Client: My target is called group-specific protein. What site does the binder face?

Consultant: An exposed strand edge, flanked by hydrophobic side chains, a helix and several loops.

Client: Here is the target: METQMRNYGIIDREGRHLLELEIDNEIKVMAIFSEIEDANRVLYKYDFDKQGFRVIELQPLEKKL

And the starting design, a 94-residue minibinder: GPPREVELSEAERARFARYFEEVEDLLDLRGPNVALVFTVRRRVDGREVPVFIVVMRRKNGEIVMRAYDVSGYSSSTEALLALADDIQALQREQ

The two are predicted to dock like this:
Amino acid sequence: METQMRNYGIIDREGRHLLELEIDNEIKVMAIFSEIEDANRVLYKYDFDKQGFRVIELQPLEKKL
Amino acid sequence: GPPREVELSEAERARFARYFEEVEDLLDLRGPNVALVFTVRRRVDGREVPVFIVVMRRKNGEIVMRAYDVSGYSSSTEALLALADDIQALQREQ
């Protein structure tokens, strides 16, 4: 089912900036999940929800027609 | 316009495969359900540009990655939304 191909990200309260984690050498990383359960697990396990982040579904690219 | 794909050297591919595995361990993520998008600045054609490196693990365990010059976008979020189709295509290949 094509409508089941979903992407989820973790985004700030204002809906403007995806969560970026900094790793060695000043490299930043964002995570994109295909299962909402994995996104939620990361959100709550690491207390990102307490920092104002939330899970958002990223829209597929098909705005027009 | 859409982000432009750039080539990664073998050394770069090895480096980001290691970073991918480190983040898998850090976030306790396993399997093909996550794509990680690393942001770096790279010199391309004599200019330093922001590059997104999209990395994921397929069901067969293979780590795959593609890199994109995203200099045409004002934020990481805007650039990522422009890549949504490419990310979904990589995820769909299992």

Consultant: The binder's first strand pairs with that edge, while its two helices lie against the neighboring surfaces. All structures and outcomes here are computed rather than measured, so real binding may differ. Each trial makes swaps in the reference, meaning the best binder so far.

Client: In the binder's first strand, Ala35 shares a backbone hydrogen bond with target Ile32. Does A35V weaken the interaction?

Consultant: No, the predicted interaction tightens, and A35V enters the reference. The bond persists, and binder Leu29, Ala84 and Gln91 gain contacts, though Leu27 and Thr39 lose some. Valine's branched side chain favors strands, so it may steady the pairing.

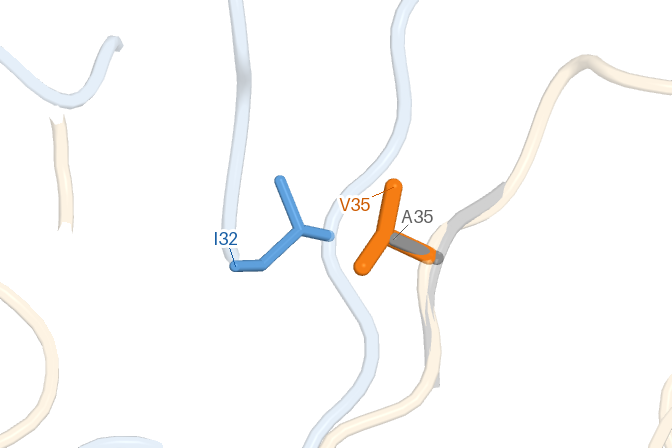
A35V beside target Ile32, with the old side chain gray, the new one orange and the target blue. Each close-up shows one of several predicted models, with close polar atoms joined by dashes; the text follows the consensus of the predictions, so the two can differ.

Client: Binder Phe52, in the second strand, rests against target Met30. Does the F52T variant retain less affinity?

Consultant: No, predicted affinity is about the same, so the reference stands. Threonine makes no steady target contact, suggesting the ring's contribution is dispensable.

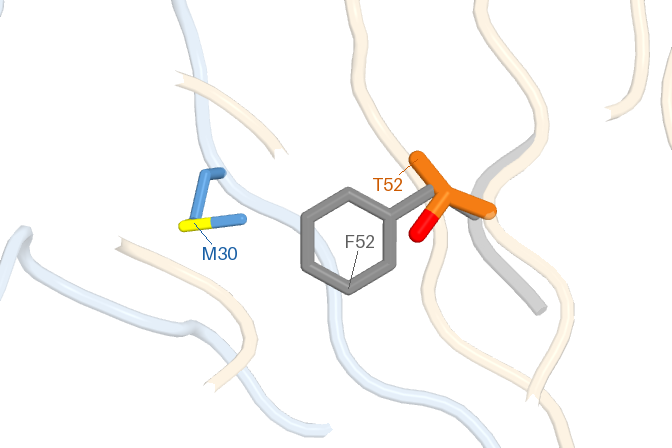
F52T beside target Met30.

Client: Binder Leu81, in the second helix, touches target Leu61. Is L81Y likely to harm binding?

Consultant: No, it is predicted to be neutral, and is not kept. Tyrosine meets target Leu58 instead, apparently trading one hydrophobic contact for another.

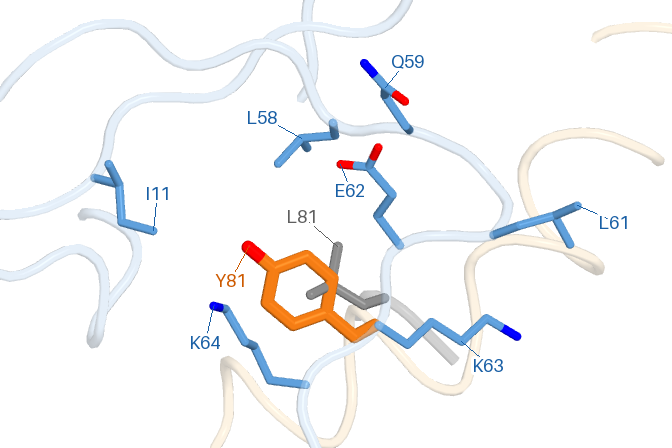
L81Y with target Leu58, Gln59 and Leu61.

Client: Binder Arg15, in the first helix, grazes target Ile27. Is binding enhanced by R15K?

Consultant: No, modelled binding is essentially unaltered, so arginine stays. Lysine keeps the charge without a steady contact, and there was probably little to lose.

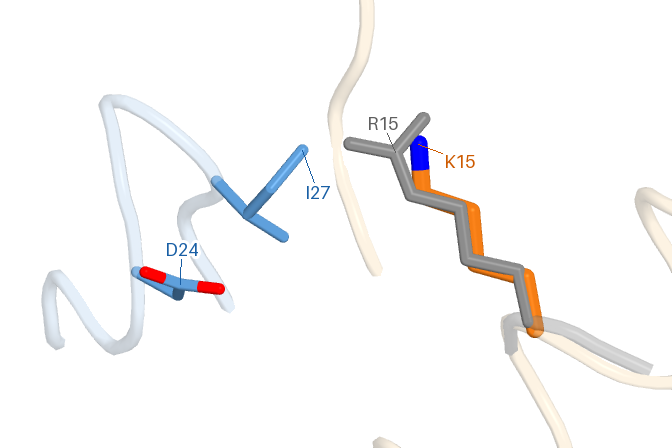
R15K near target Asp24 and Ile27.

Client: Binder Thr39 pairs its strand backbone with target Lys28. Does T39S hold on as well as the reference?

Consultant: Yes, just as well in the prediction, though it is not adopted. Serine keeps the backbone bond, which seems not to need threonine's methyl group.

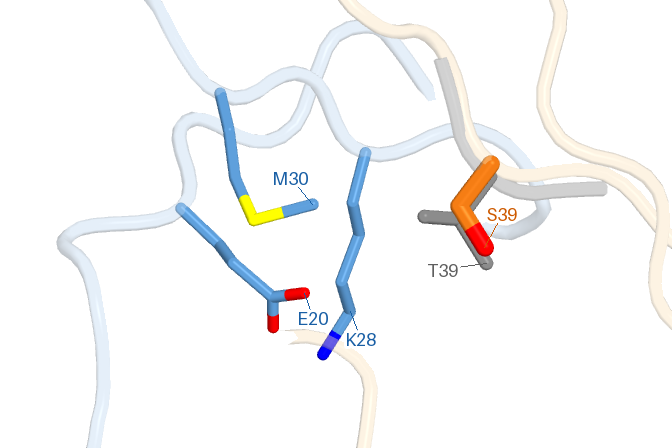
T39S with target Glu20, Lys28 and Met30.

Client: Binder Val37 bonds to the backbone of target Met30 and nestles against that residue, while binder Leu81 touches target Leu61. Would V37Q with L81Y strengthen the grip?

Consultant: No, the predicted grip weakens, and both are dropped. Gln37 keeps the bond, but it and binder Phe52 no longer press against Met30. Tyr81 again meets target Leu58. Since L81Y alone is neutral, the likely cause is polar glutamine in a hydrophobic patch.

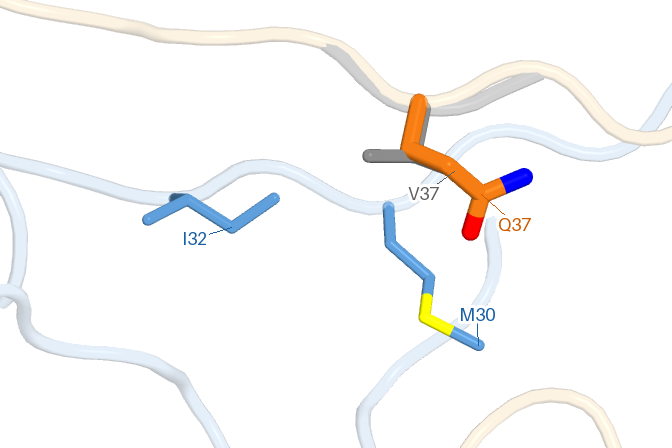
V37Q with target Met30 and Ile32.

Client: Binder Ala84, in the second helix, touches target Pro60. Does A84F weaken the interaction?

Consultant: No, the computed interaction is essentially unaffected, and the reference stands. Phenylalanine reaches target Asn7, Leu58 and Gln59 as well as Pro60, so broader contact alone does not guarantee a gain.

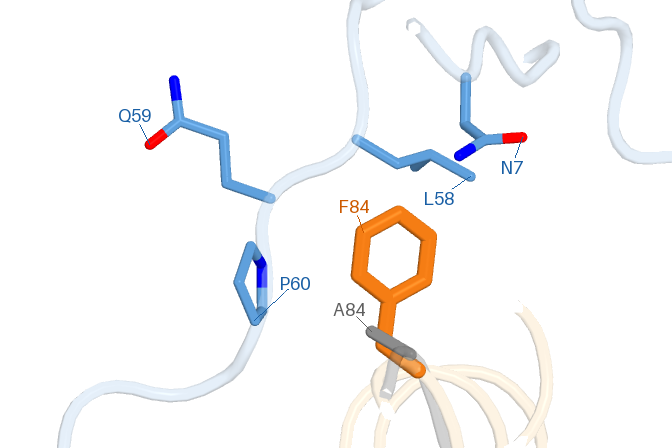
A84F with target Asn7, Leu58, Gln59 and Pro60.

Client: Binder Val35 has its backbone bond to target Ile32. Does the V35F variant retain less affinity?

Consultant: Yes, it is predicted to retain less, so valine stays. Phenylalanine keeps the bond and leans on Ile32, but binder Thr77 and Leu80 lose target Leu18, and Leu80 also loses target Met30. The ring may wedge the second helix away.

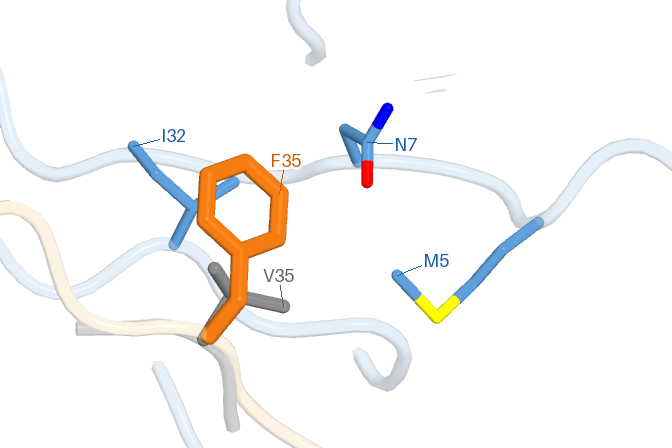
V35F with target Met5, Asn7 and Ile32.

Client: In the second helix, binder Leu80 touches target Leu18, Met30 and Ile32, and binder Ala84 touches target Pro60. Is L80V with A84L likely to be harmful?

Consultant: No, the pair is predicted to be beneficial, and both join the reference. Val80 gives up Ile32, while Leu84 spans target Asn7, Leu58, Gln59 and Pro60. Binder Gln88 also gains target Met5 and Asn7. Shrinking one side chain and enlarging another a turn away may seat the helix better, but neither swap can be credited alone.

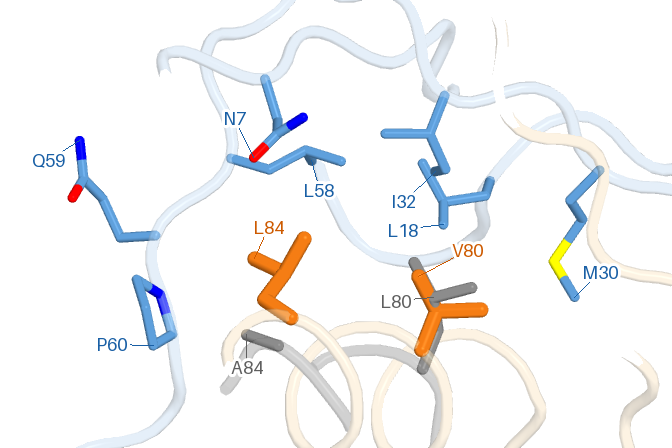
L80V and A84L with target Asn7, Leu18, Met30, Ile32, Leu58 and Pro60.

Client: Binder Val35 pairs with target Ile32, and binder Leu81 now touches target Leu58 and Leu61. Is binding enhanced by V35M with L81E?

Consultant: No, predicted binding is diminished, and neither is kept. Met35 adds side-chain contact with Ile32, and Glu81 gains a backbone bond to Leu61 and a salt bridge to target Lys64. However, binder Asp28, Ser76 and Thr77 lose interactions. Crowding at position 35 would echo V35F, though either swap could be responsible.

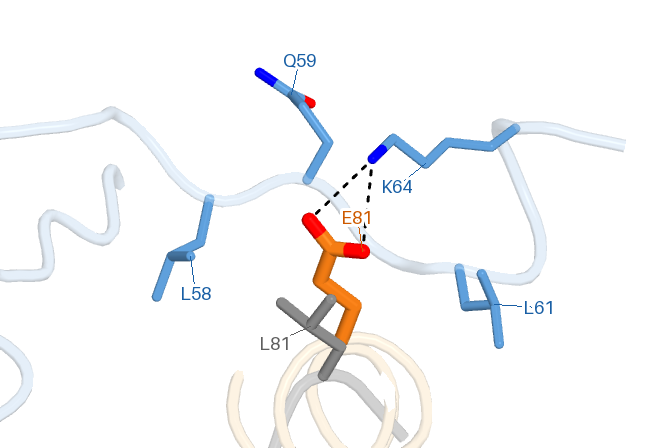
L81E with target Leu58, Leu61 and Lys64.

Client: Late in the second helix, binder Gln88 hydrogen-bonds to target Met5 and Asn7, and binder Arg92 touches that methionine. Does Q88M with R92E hold on as well as before?

Consultant: Yes, just as well by prediction, leaving the reference unchanged. Met88 only brushes the target and Glu92 has no steady contact. The lost bonds may be worth little because water competes for them.

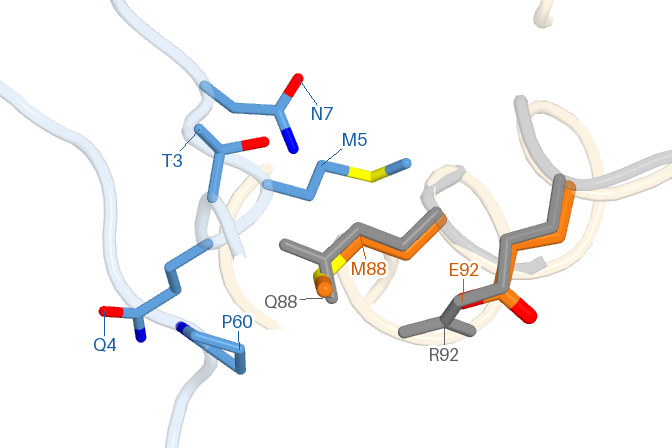
Q88M and R92E near target Met5, Asn7 and Pro60.

Client: Back to binder Leu81, against target Leu58 and Leu61. Would L81Q strengthen the grip?

Consultant: No, expected binding stays roughly where it was, and leucine remains. Glutamine loses Leu58 but still touches Leu61, and bonds to the target backbone at Gln59 and Leu61. The polar gains may offset the hydrophobic loss.

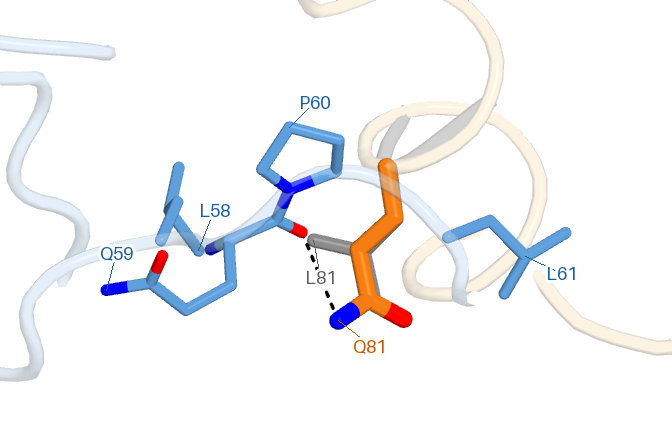
L81Q with target Leu58, Gln59, Pro60 and Leu61.

Client: Binder Leu29, in a loop, lies against target Phe33 and Asp38. Does L29I weaken the interaction?

Consultant: No, the modelled interaction is essentially unaffected, so the reference stands. Isoleucine keeps both partners, probably because it is similar in size and equally oily.

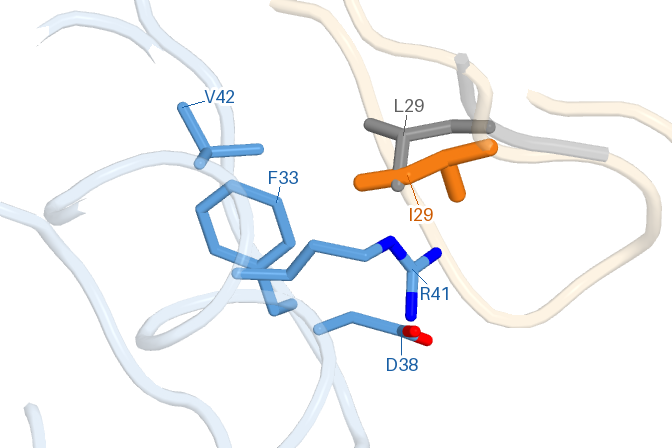
L29I with target Phe33, Asp38, Arg41 and Val42.

Client: Binder Tyr19, in the first helix, touches target Ile23 and Ile27 and hydrogen-bonds to target Asp24. Binder Glu78, in the second, grazes target Leu61. Does Y19R with E78D retain less affinity?

Consultant: No, computed affinity is about the same, and neither is adopted. Arg19 loses the isoleucines but forms a salt bridge with Asp24, while Asp78 still only skims Leu61. Binder Arg15 also pairs with target Glu26, so charge attraction may compensate for the ring.

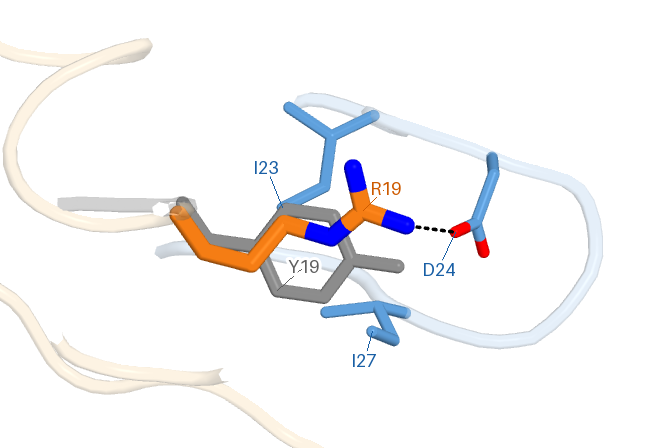
Y19R with target Ile23, Asp24 and Ile27.

Client: Binder Leu27, in the first helix, contacts target Val42. Is L27V likely to be harmful?

Consultant: No, the prediction is neutral, and leucine stays. Valine still reaches Val42, which may be enough. Binder Asp28 loses its salt bridges to target Arg41 and Lys45 without evident net cost.

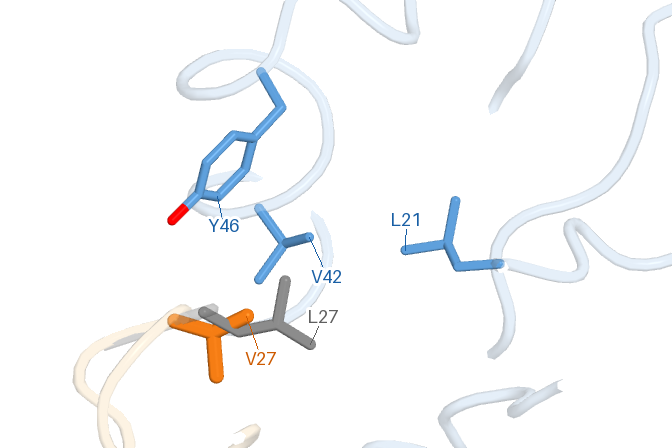
L27V with target Leu21, Val42 and Tyr46.

Client: Binder Tyr19 still covers target Ile23, Asp24 and Ile27. Is binding enhanced by Y19H?

Consultant: No, predicted binding is essentially unaltered, so tyrosine remains. Histidine loses Asp24 but keeps both isoleucines, suggesting a smaller ring suffices.

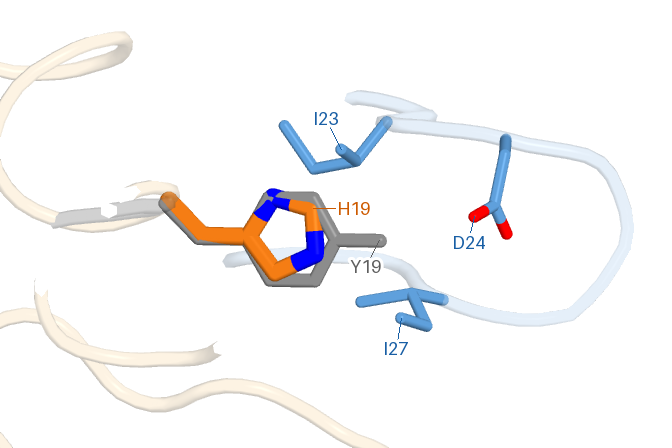
Y19H with target Ile23, Asp24 and Ile27.

Client: Binder Val35 pairs with target Ile32. Binder Thr77, in the second helix, bonds to the target backbone at Arg16 and Leu18. Does V35A with T77Y hold on as well as before?

Consultant: Yes, it is expected to hold just as well, and the reference stands. Ala35 keeps the pairing, while Tyr77 trades hydrogen bonds for contact with target Ile11, Arg16, Leu18 and Ile56. Since valine earlier outperforms alanine, tyrosine may be offsetting a loss, but no trial isolates it.

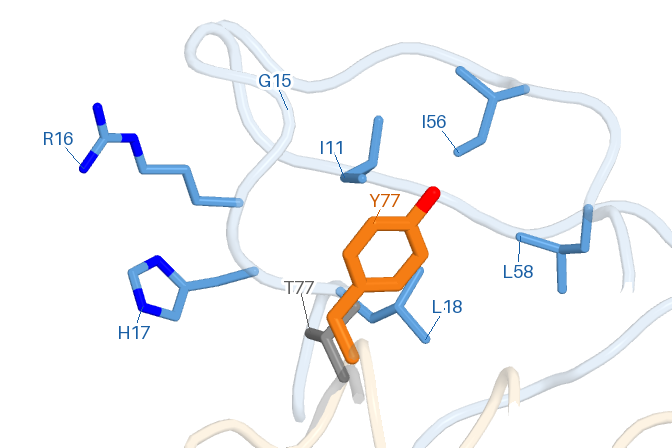
T77Y with target Ile11, Arg16, Leu18 and Ile56.

Client: Which design comes out best overall?

Consultant: The one carrying A35V, L80V and A84L, predicted to bind far better than the start, with a confidently modelled interface: GPPREVELSEAERARFARYFEEVEDLLDLRGPNVVLVFTVRRRVDGREVPVFIVVMRRKNGEIVMRAYDVSGYSSSTEAVLALLDDIQALQREQ

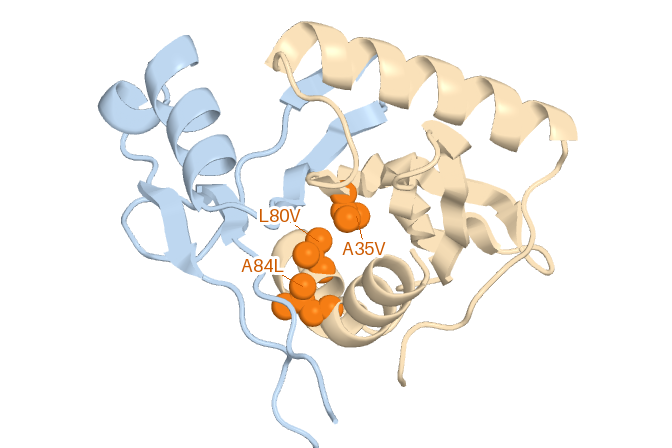
The final complex, with the target pale blue, the binder pale orange and the changed side chains as orange spheres.

Client: So what does this target want from a binder?

Consultant: The predictions favor a strand whose backbone, at binder positions 35, 37 and 39, pairs with target Ile32, Met30 and Lys28. Compact, hydrophobic valine suits 35 and 37, while 39 accepts threonine or serine. Binder Val34, Leu36, Phe38 and Val40 add hydrophobic contact, though none is varied here.

On the second helix, they favor Val80 together with Leu84, facing target Leu18 and Met30 and the loop around target Pro60. On the other flank, binder Phe16 and Tyr19 cover target Ile27, and aliphatic side chains at binder 27 and 29 meet the target's helix. Binder positions 15, 19, 52, 88 and 92 tolerate the swaps tried, and 81 accepts tyrosine or glutamine.

The predictions argue against bulk at 35, a polar side chain at 37, and new contacts that come at the expense of the fit around target Leu18 and Met30.